The target is a nucleotidyltransferase family protein from an unclassified Xanthobacter, possibly a single domain of it, and the binder is an antibody Fv. Every structure and outcome here comes from computation, not from experiment.

Target: MIDKIREAVRFWAASQPLVSEVWLFGSRAKGVSRPGSDVDLAIVISASGEGVRLAFWIENADRWKAELSRQLGLDVSVNHLDWSRSVGIVAEAVRKDGQRLYLRAGD

Starting design: VH: EVQLVESGGGLIQPGGSLRLSCVVSGFTLSDYIMSWIRQAPGKGLEWVSVIVGPSNTGYADSVKGRFTISRDSSQNTLYLQMNSLRAEDTAVYYCARLQKGFDAWGQGTLVTVSS VL: DIQMTQSPSPLSASVGDRVTITCQASQDIVKYVNWYQQKPGKAPKLLIHDASKLQAGVPSRFSGSGSGTDFTFTISSLQPEDIATYYCQQDYTLRFTFGGGTKVEIK

Computed backbone of the complex, before any changes:
């Protein structure tokens, strides 16, 4: 299941030039998921300032959720991950149990 | 190959209107943050407007209420509608793509506002 | 809005000289300063992003440093082809601002 998720995420992310990383976290990353569990994804944006990244996130998050859910055939939760913030619920969860599914080459 | 090509500049009287276009190729315009930046003759660079998406646009105070940034994703084209033009709007207008800095620029189009 | 105060302007130097241009932001912008080179009749060219990150294909004699409010752009050994106007610019917020520019001339 994770290999199918990774393949779909990599395909999707390749078409999204300002997406630099995608991480899996939550129950599926911990290996305790059930069939039909949500897919919890954390998305890193490759734009400059924090306000710029946040604005881009807000504009695209709903579309990205819909696109990823369609490609996976599962409910997808998308979450903004901003590494410039050393503290945050998403960042802490990803550091603890996350698996990186995608890293854009050349960044 | 990434290219941005501006057009629509010209000579216009004060109070007039122009629409600038920027046709992009080598990337999908709606996947990026896009901006207009202008440069008056012999002067420095001045940010004019930004579009992050249909509901998220921004403007410099000097143009707010007069200029409108928009895009047509099907035509891969960025627009700047300029209304109530003034002499101080005379400049070369560049479209530019933002990621980490403005990493791609067009050649610019000259707008001259003169009686 | 964030003011970007650039100095010196203008600047004359000899081939081989070390050239230093400074840019001061009116508030803390972390590292979100970009540096551009503009030659007469041409669009600006991005040389450096995030204060110190050199763009691909840009010669190593160009460098940037700084954080917070004070930023420095350096040409380690000025070449004849470096005659241009140089601009700093912040993208910490979506209300981008540029420095006034530094015209670099060969003595």
């Amino acid at each position: 299941m994770i290999d199918k998720i990774r393949e779909a995420v990599r395909f999707w992310a390749a078409s999204q030039p300002l997406v630099s990383e995608v991480w899996l976290f939550g129950s599926r990353a911990k290996g305790v998921s059930r069939p039909g569990s949500d897919v919890d994804l954390a998305i890193v944006i490759s734009a400059s300032g924090e306000g710029v990244r946040l604005a881009f996130w807000i504009e695209n998050a709903d579309r990205w959720k819909a696109e990823l859910s369609r490609q996976l055939g599962l409910d997808v939760s998308v979450n903004h991950l901003d590494w410039s913030r050393s503290v945050g619920i998403v960042a802490e969860a990803v550091r603890k149990d996350g698996q990186r599914l995608y890293l854009r080459a050349g960044d | 190959e990434v290219q941005l090509v501006e057009s629509g500049g010209g000579l216009i009287q004060p109070g007039g209107s122009l629409r600038l276009s920027c046709v992009v190729s080598g990337f999908t315009l709606s996947d990026y943050i896009m901006s207009w930046i202008r440069q008056a003759p012999g002067k420095g660079l001045e940010w004019v407007s930004v579009i992050v998406g249909p509901s998220n646009t921004g403007y410099a105070d000097s143009v707010k209420g007069r200029f409108t940034i928009s895009r047509d994703s099907s035509q891969n084209t960025l627009y700047l509608q300029m209304n109530s033009l003034r002499a101080e709007d005379t400049a070369v207008y560049y479209c530019a793509r933002l990621q980490k800095g403005f990493d791609a620029w067009g050649q610019g189009t000259l707008v001259t506002v003169s009686s | 809005d964030i003011q970007m105060t650039q100095s010196p302007s203008p600047l004359s130097a000899s081939v081989g000289d070390r050239v230093t241009i400074t840019c001061q932001a009116s508030q803390d912008i972390v590292k979100y300063v970009n540096w551009y080179q503009q030659k007469p009749g041409k669009a600006p060219k991005l040389l450096i992003h995030d204060a110190s990150k050199l763009q691909a294909g840009v010669p190593s004699r160009f460098s940037g440093s700084g954080s917070g409010t004070d930023f420095t752009f350096t040409i380690s050994s000025l070449q004849p082809e470096d005659i241009a106007t140089y601009y700093c610019q912040q993208d910490y917020t979506l209300r981008f601002t540029f420095g006034g520019g530094t015209k670099v001339e060969i003595k």

H: and L: mark heavy- and light-chain residues, numbered sequentially along each chain; target residues have no prefix. At the start, H:D31 and H:Y32 rest on the target's P17–L18 loop. H:I33 and H:V52 cover a helix bearing A55, F56 and E59, and H:S55 hydrogen-bonds to E59. H:Q99, H:G101 and L:D91 hydrogen-bond to the S46–G49 loop, while L:L94 leans on V52. Each step edits the template, meaning the best design so far.

Problem 1. What happens with H:D31N, H:Q99R and L:Y32W?

Solution. Predicted affinity decreases sharply. The original residues touch P17 (H:D31), L18, S46 and S48 (H:Q99), and S48 and G49 (L:Y32). The variant cannot be placed reliably, so no contact identifies the cause.

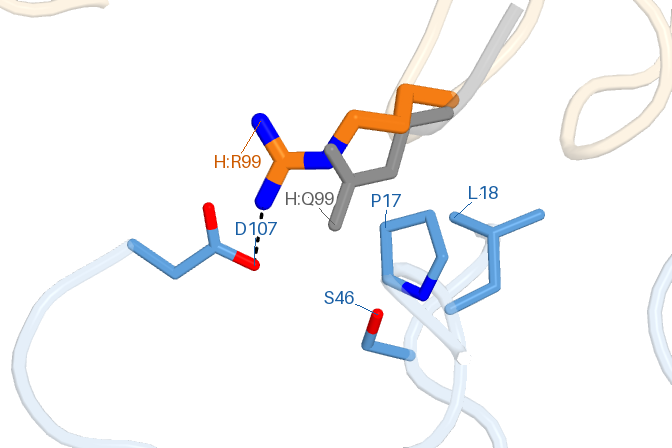
H:Q99R near target P17, L18, S46 and D107, with the old side chain gray, the new one orange and target residues blue. In every panel, a dashed line is a polar contact in that particular model; some don't hold up in repeat predictions, and the text doesn't count them.

Problem 2. How do H:V52S and L:Y32F fare?

Solution. They rank far worse, with no dependable pose. Serine removes nonpolar surface that meets A55, F56 and E59, while phenylalanine keeps the ring beside S48 and G49 but lacks its hydroxyl. Either change could matter.

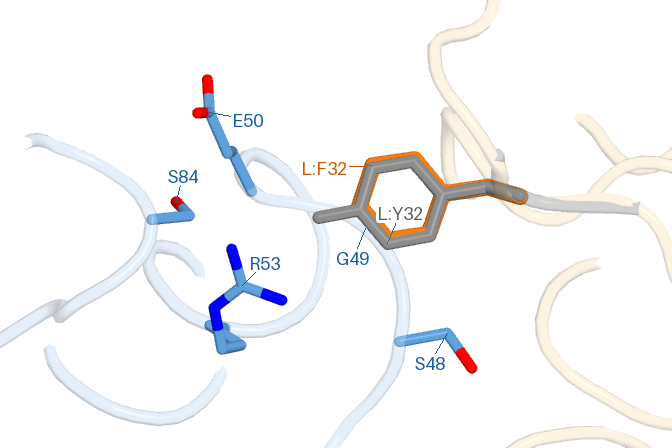
L:Y32F overlaid on the template's pose, with target S48, G49, E50, R53 and S84.

Problem 3. What follows from H:I33N, H:V52M and H:G53H?

Solution. The trio is predicted to be highly damaging. It puts a polar amide where isoleucine meets F56, lengthens the neighbouring valine and adds a ring where glycine grazes E59. Disrupted helix packing is plausible, though the binding position is unresolved.

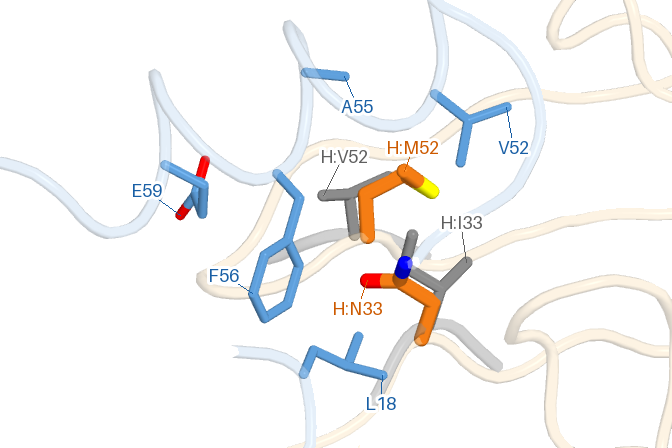
H:V52M and H:I33N overlaid on the template's pose, with target L18, V52, A55, F56 and E59.

Problem 4. How do H:I33V, H:Q99R and L:D50I compare with the template?

Solution. They are predicted to be neutral, and the template stays. H:V33 still lies against F56. H:R99 keeps the L18 contact but trades hydrogen bonds to S46 and S48 for a salt bridge with D107. L:I50 gives up a faint S48 contact. Gains and losses may cancel.

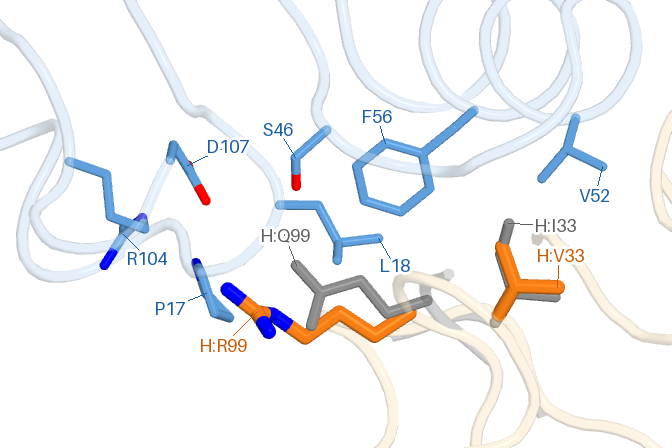
H:Q99R and H:I33V with target P17, L18, S46, V52, F56, R104 and D107.

Problem 5. What do H:V52I and L:T93Y do?

Solution. This pair is predicted to bind worse. Isoleucine meets the same helix residues as valine, and L:Y93 only brushes G51 and V52. L:Y92 gains a backbone hydrogen bond with G51, while H:Q99 loses its bond to S46. The extra bulk may shift the fit unfavorably.

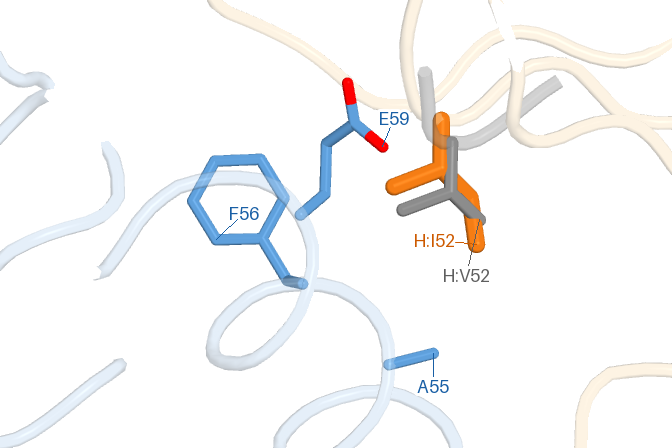
H:V52I with target A55, F56 and E59.

Problem 6. Where do H:G53H and H:P54R rank?

Solution. They rank far worse. Both original residues only skim E59, and the variant has no trustworthy pose. Glycine and proline have unusual backbone preferences, so replacing them may distort CDR-H2.

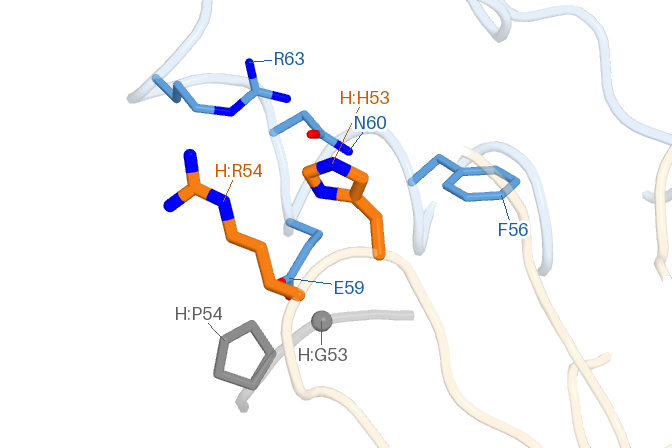
H:G53H and H:P54R with target F56, E59, N60 and R63.

Problem 7. What is the effect of H:Y32R and L:F96V?

Solution. They are predicted to be tolerated, without gain, and are not kept. H:R32 holds P17 but releases L18, which H:I33 picks up. L:V96 loses a light touch on V52. Elsewhere, H:N56 bonds to the A55 backbone and H:K100 meets A47, perhaps offsetting lost hydrogen bonds from H:S55 to E59 and H:G101 to S48.

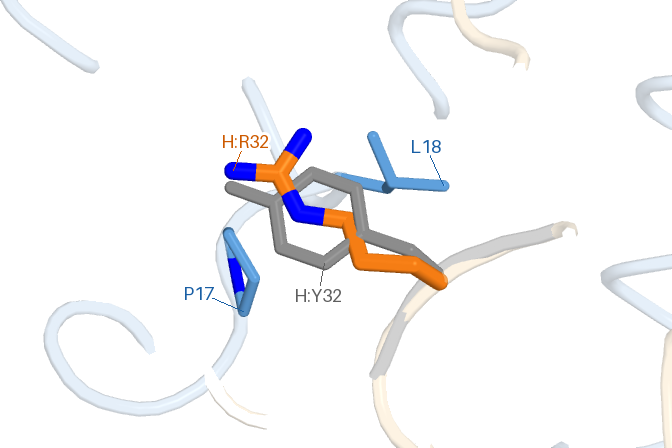
H:Y32R with target P17 and L18.

Problem 8. How does the design respond to H:G53S and H:Q99G?

Solution. Predicted affinity decreases steeply, and no clear pose emerges. H:Q99G deletes the side chain that reaches L18 and S46, while H:G53S again replaces the CDR-H2 glycine. Their effects cannot be separated.

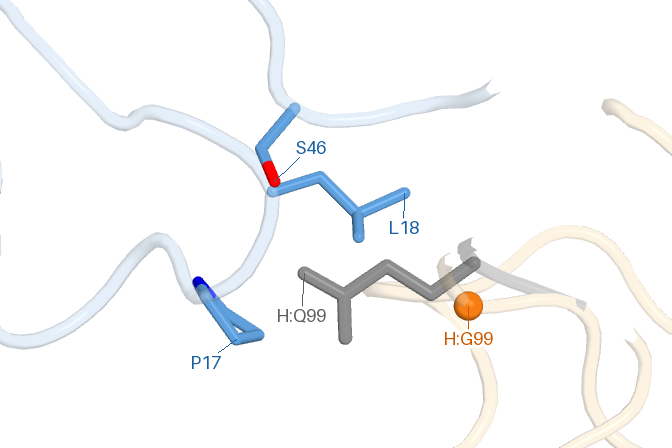
H:Q99G overlaid on the template's pose, with target P17, L18 and S46.

Problem 9. What comes of H:D31Y, H:G53D and H:S55E?

Solution. The set is predicted to be strongly deleterious. It adds bulk by P17 and two acids near E59, one replacing a serine that bonds to it. Charge repulsion is a reasonable guess, but the pose is too uncertain to show it.

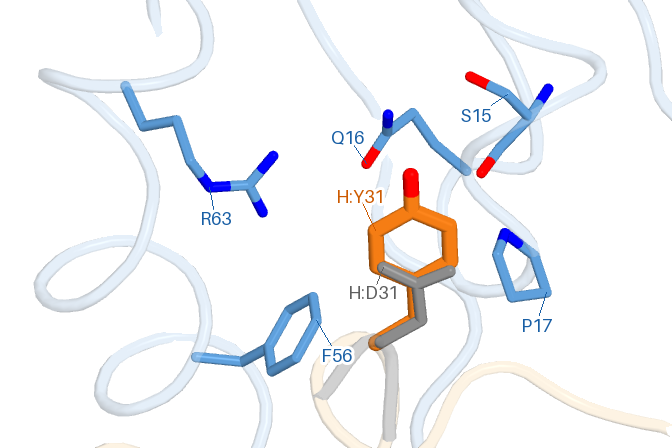
H:D31Y overlaid on the template's pose, with target S15, Q16, P17, F56 and R63.

Problem 10. What about H:Y32F with H:G53D?

Solution. The variant ranks far worse and lacks a credible pose. Phenylalanine retains the ring that covers P17 and L18. Suspicion falls more on H:G53D, since histidine, serine and aspartate there all accompany large drops, although never as lone edits.

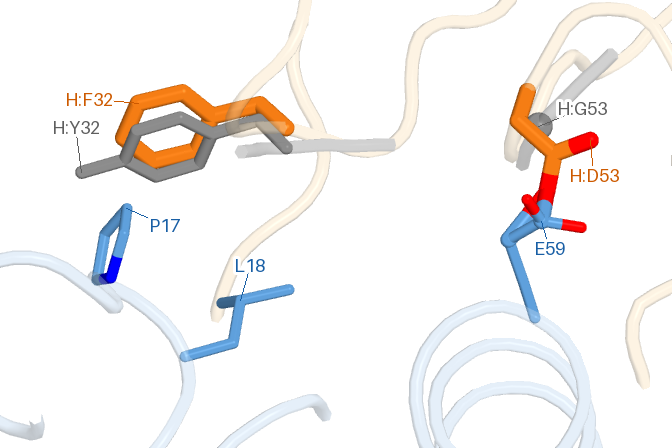
H:Y32F and H:G53D with target P17, L18 and E59.

Problem 11. How do H:K100S and L:Y92F perform?

Solution. They are predicted to bind much worse. Serine shortens the side chain lying against S46, and phenylalanine removes a hydroxyl from a residue that grazes G49 through V52. Without a settled pose, the size of the drop is unexplained.

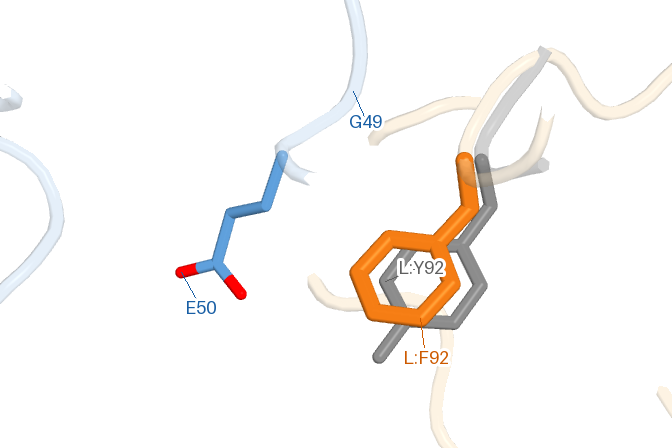
L:Y92F with target G49 and E50.

Problem 12. What results from L:D50Y and L:Y92I?

Solution. The pair ranks worse. The antibody also sits differently: L:Y50 brushes R10 instead of S48, and L:I92 leaves G49–V52 for a backbone hydrogen bond with target R100. These contacts say little about the original site.

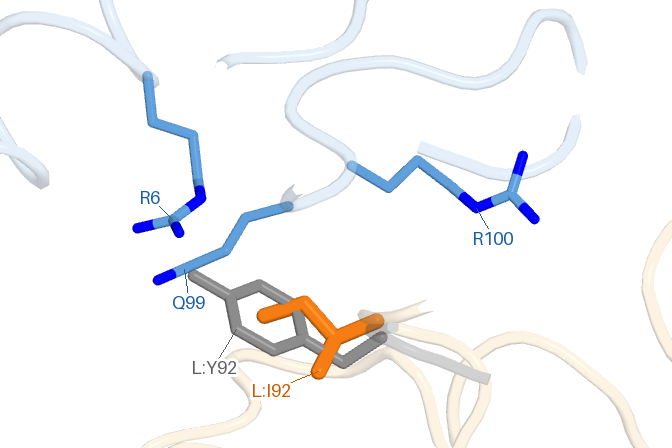
L:Y92I with target R6, Q99 and R100, the old binder overlaid on the variant's pose.

Problem 13. What is the effect of H:N56Q and L:Y92N?

Solution. They are predicted to be beneficial and enter the template. H:N56 hardly reaches A55 and E59, whereas glutamine, one carbon longer, lies against both and hydrogen-bonds to E59 and the A55 backbone. L:N92 remains a glancing contact. H:S55 adds a backbone bond to E59, and around S48, L:D50 gains a bond while H:Q99, H:G101 and L:D91 lose contacts. A fuller hold on the helix is the likely benefit, though neither edit is tested alone.

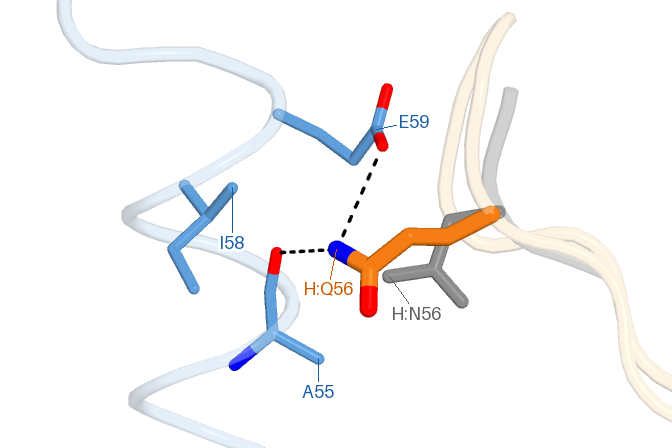
H:N56Q with target A55, I58 and E59.

Problem 14. How do H:Q99R, L:I29V and L:Y32D fare?

Solution. Predicted affinity increases, and all three carry forward. H:R99 keeps L18 and exchanges the S46 bond for a backbone pairing with S48 and a salt bridge to D107. L:D32 leaves S48, stays on G49 and bonds to the E50 backbone, despite the nearby like charge. L:V29, like the isoleucine, makes no lasting contact.

Elsewhere, H:L98 meets V52, H:G101 rebinds S48 and L:N92 bonds with G51, while L:D50 and L:D91 each lose a hydrogen bond and H:Q56 stops packing against E59. H:Q99R also appears in steps 1 and 4, so its value seems to depend on its companions.

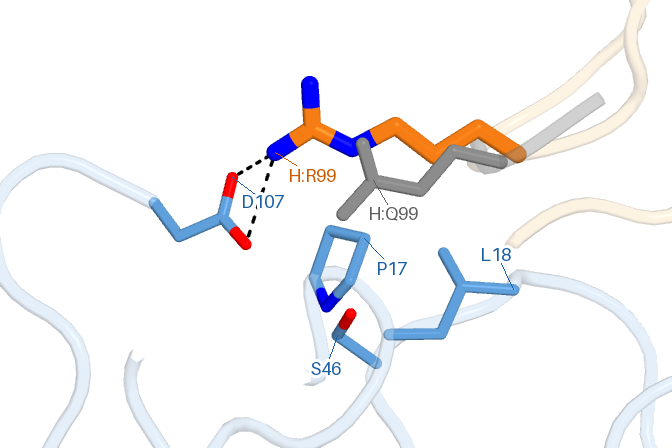
H:Q99R with target P17, L18, S46 and D107.

Problem 15. What do H:T57I and L:V30S do?

Solution. They rank better and are kept. Neither new residue touches the target steadily, and L:V30's faint E50 contact disappears. H:I33 now reaches L18, and H:Q56 trades its side-chain hydrogen bonds for packing against I58 and E59. Any benefit is probably indirect.

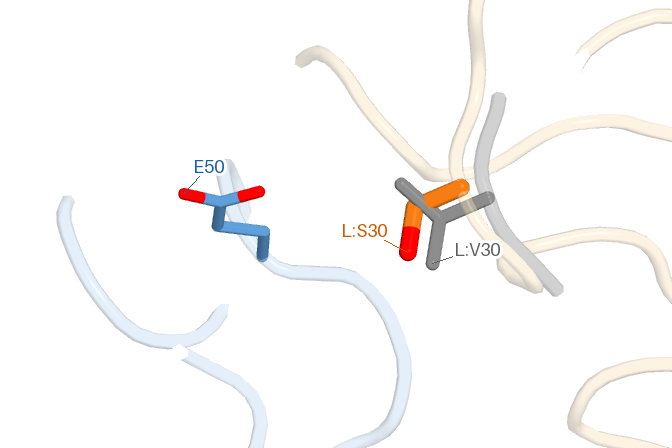
L:V30S with target E50.

That design is the overall best, ranking far better than the start with a confidently modelled interface. It carries H:N56Q, H:T57I, H:Q99R, L:I29V, L:V30S, L:Y32D and L:Y92N. In its model, the D107 salt bridge belongs to H:K100 rather than H:R99.

Final design: VH: EVQLVESGGGLIQPGGSLRLSCVVSGFTLSDYIMSWIRQAPGKGLEWVSVIVGPSQIGYADSVKGRFTISRDSSQNTLYLQMNSLRAEDTAVYYCARLRKGFDAWGQGTLVTVSS VL: DIQMTQSPSPLSASVGDRVTITCQASQDVSKDVNWYQQKPGKAPKLLIHDASKLQAGVPSRFSGSGSGTDFTFTISSLQPEDIATYYCQQDNTLRFTFGGGTKVEIK

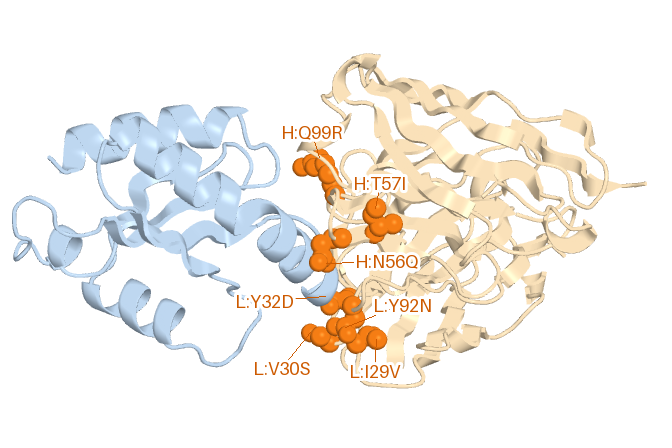
The final complex, with the target pale blue, the binder pale orange and side chains that differ from the start as orange spheres.

The predictions favor nonpolar cover for the target's V52, A55 and F56, supplied by H:I33, H:V52, H:L98, L:L94 and L:F96. At E59 they favor neutral hydrogen-bonding partners, H:S55 and H:Q56. The S46–G51 stretch suits backbone pairing and small polar side chains, from H:R99, H:G101, L:D32, L:D91 and L:N92. H:Y32 covers P17 and L18, and long basic side chains at H:99 and H:100 can reach D107.

The predictions argue against replacing H:G53 or H:V52, adding acids near E59, or shortening H:99 and H:100. Because every step combines edits, these preferences remain inferences.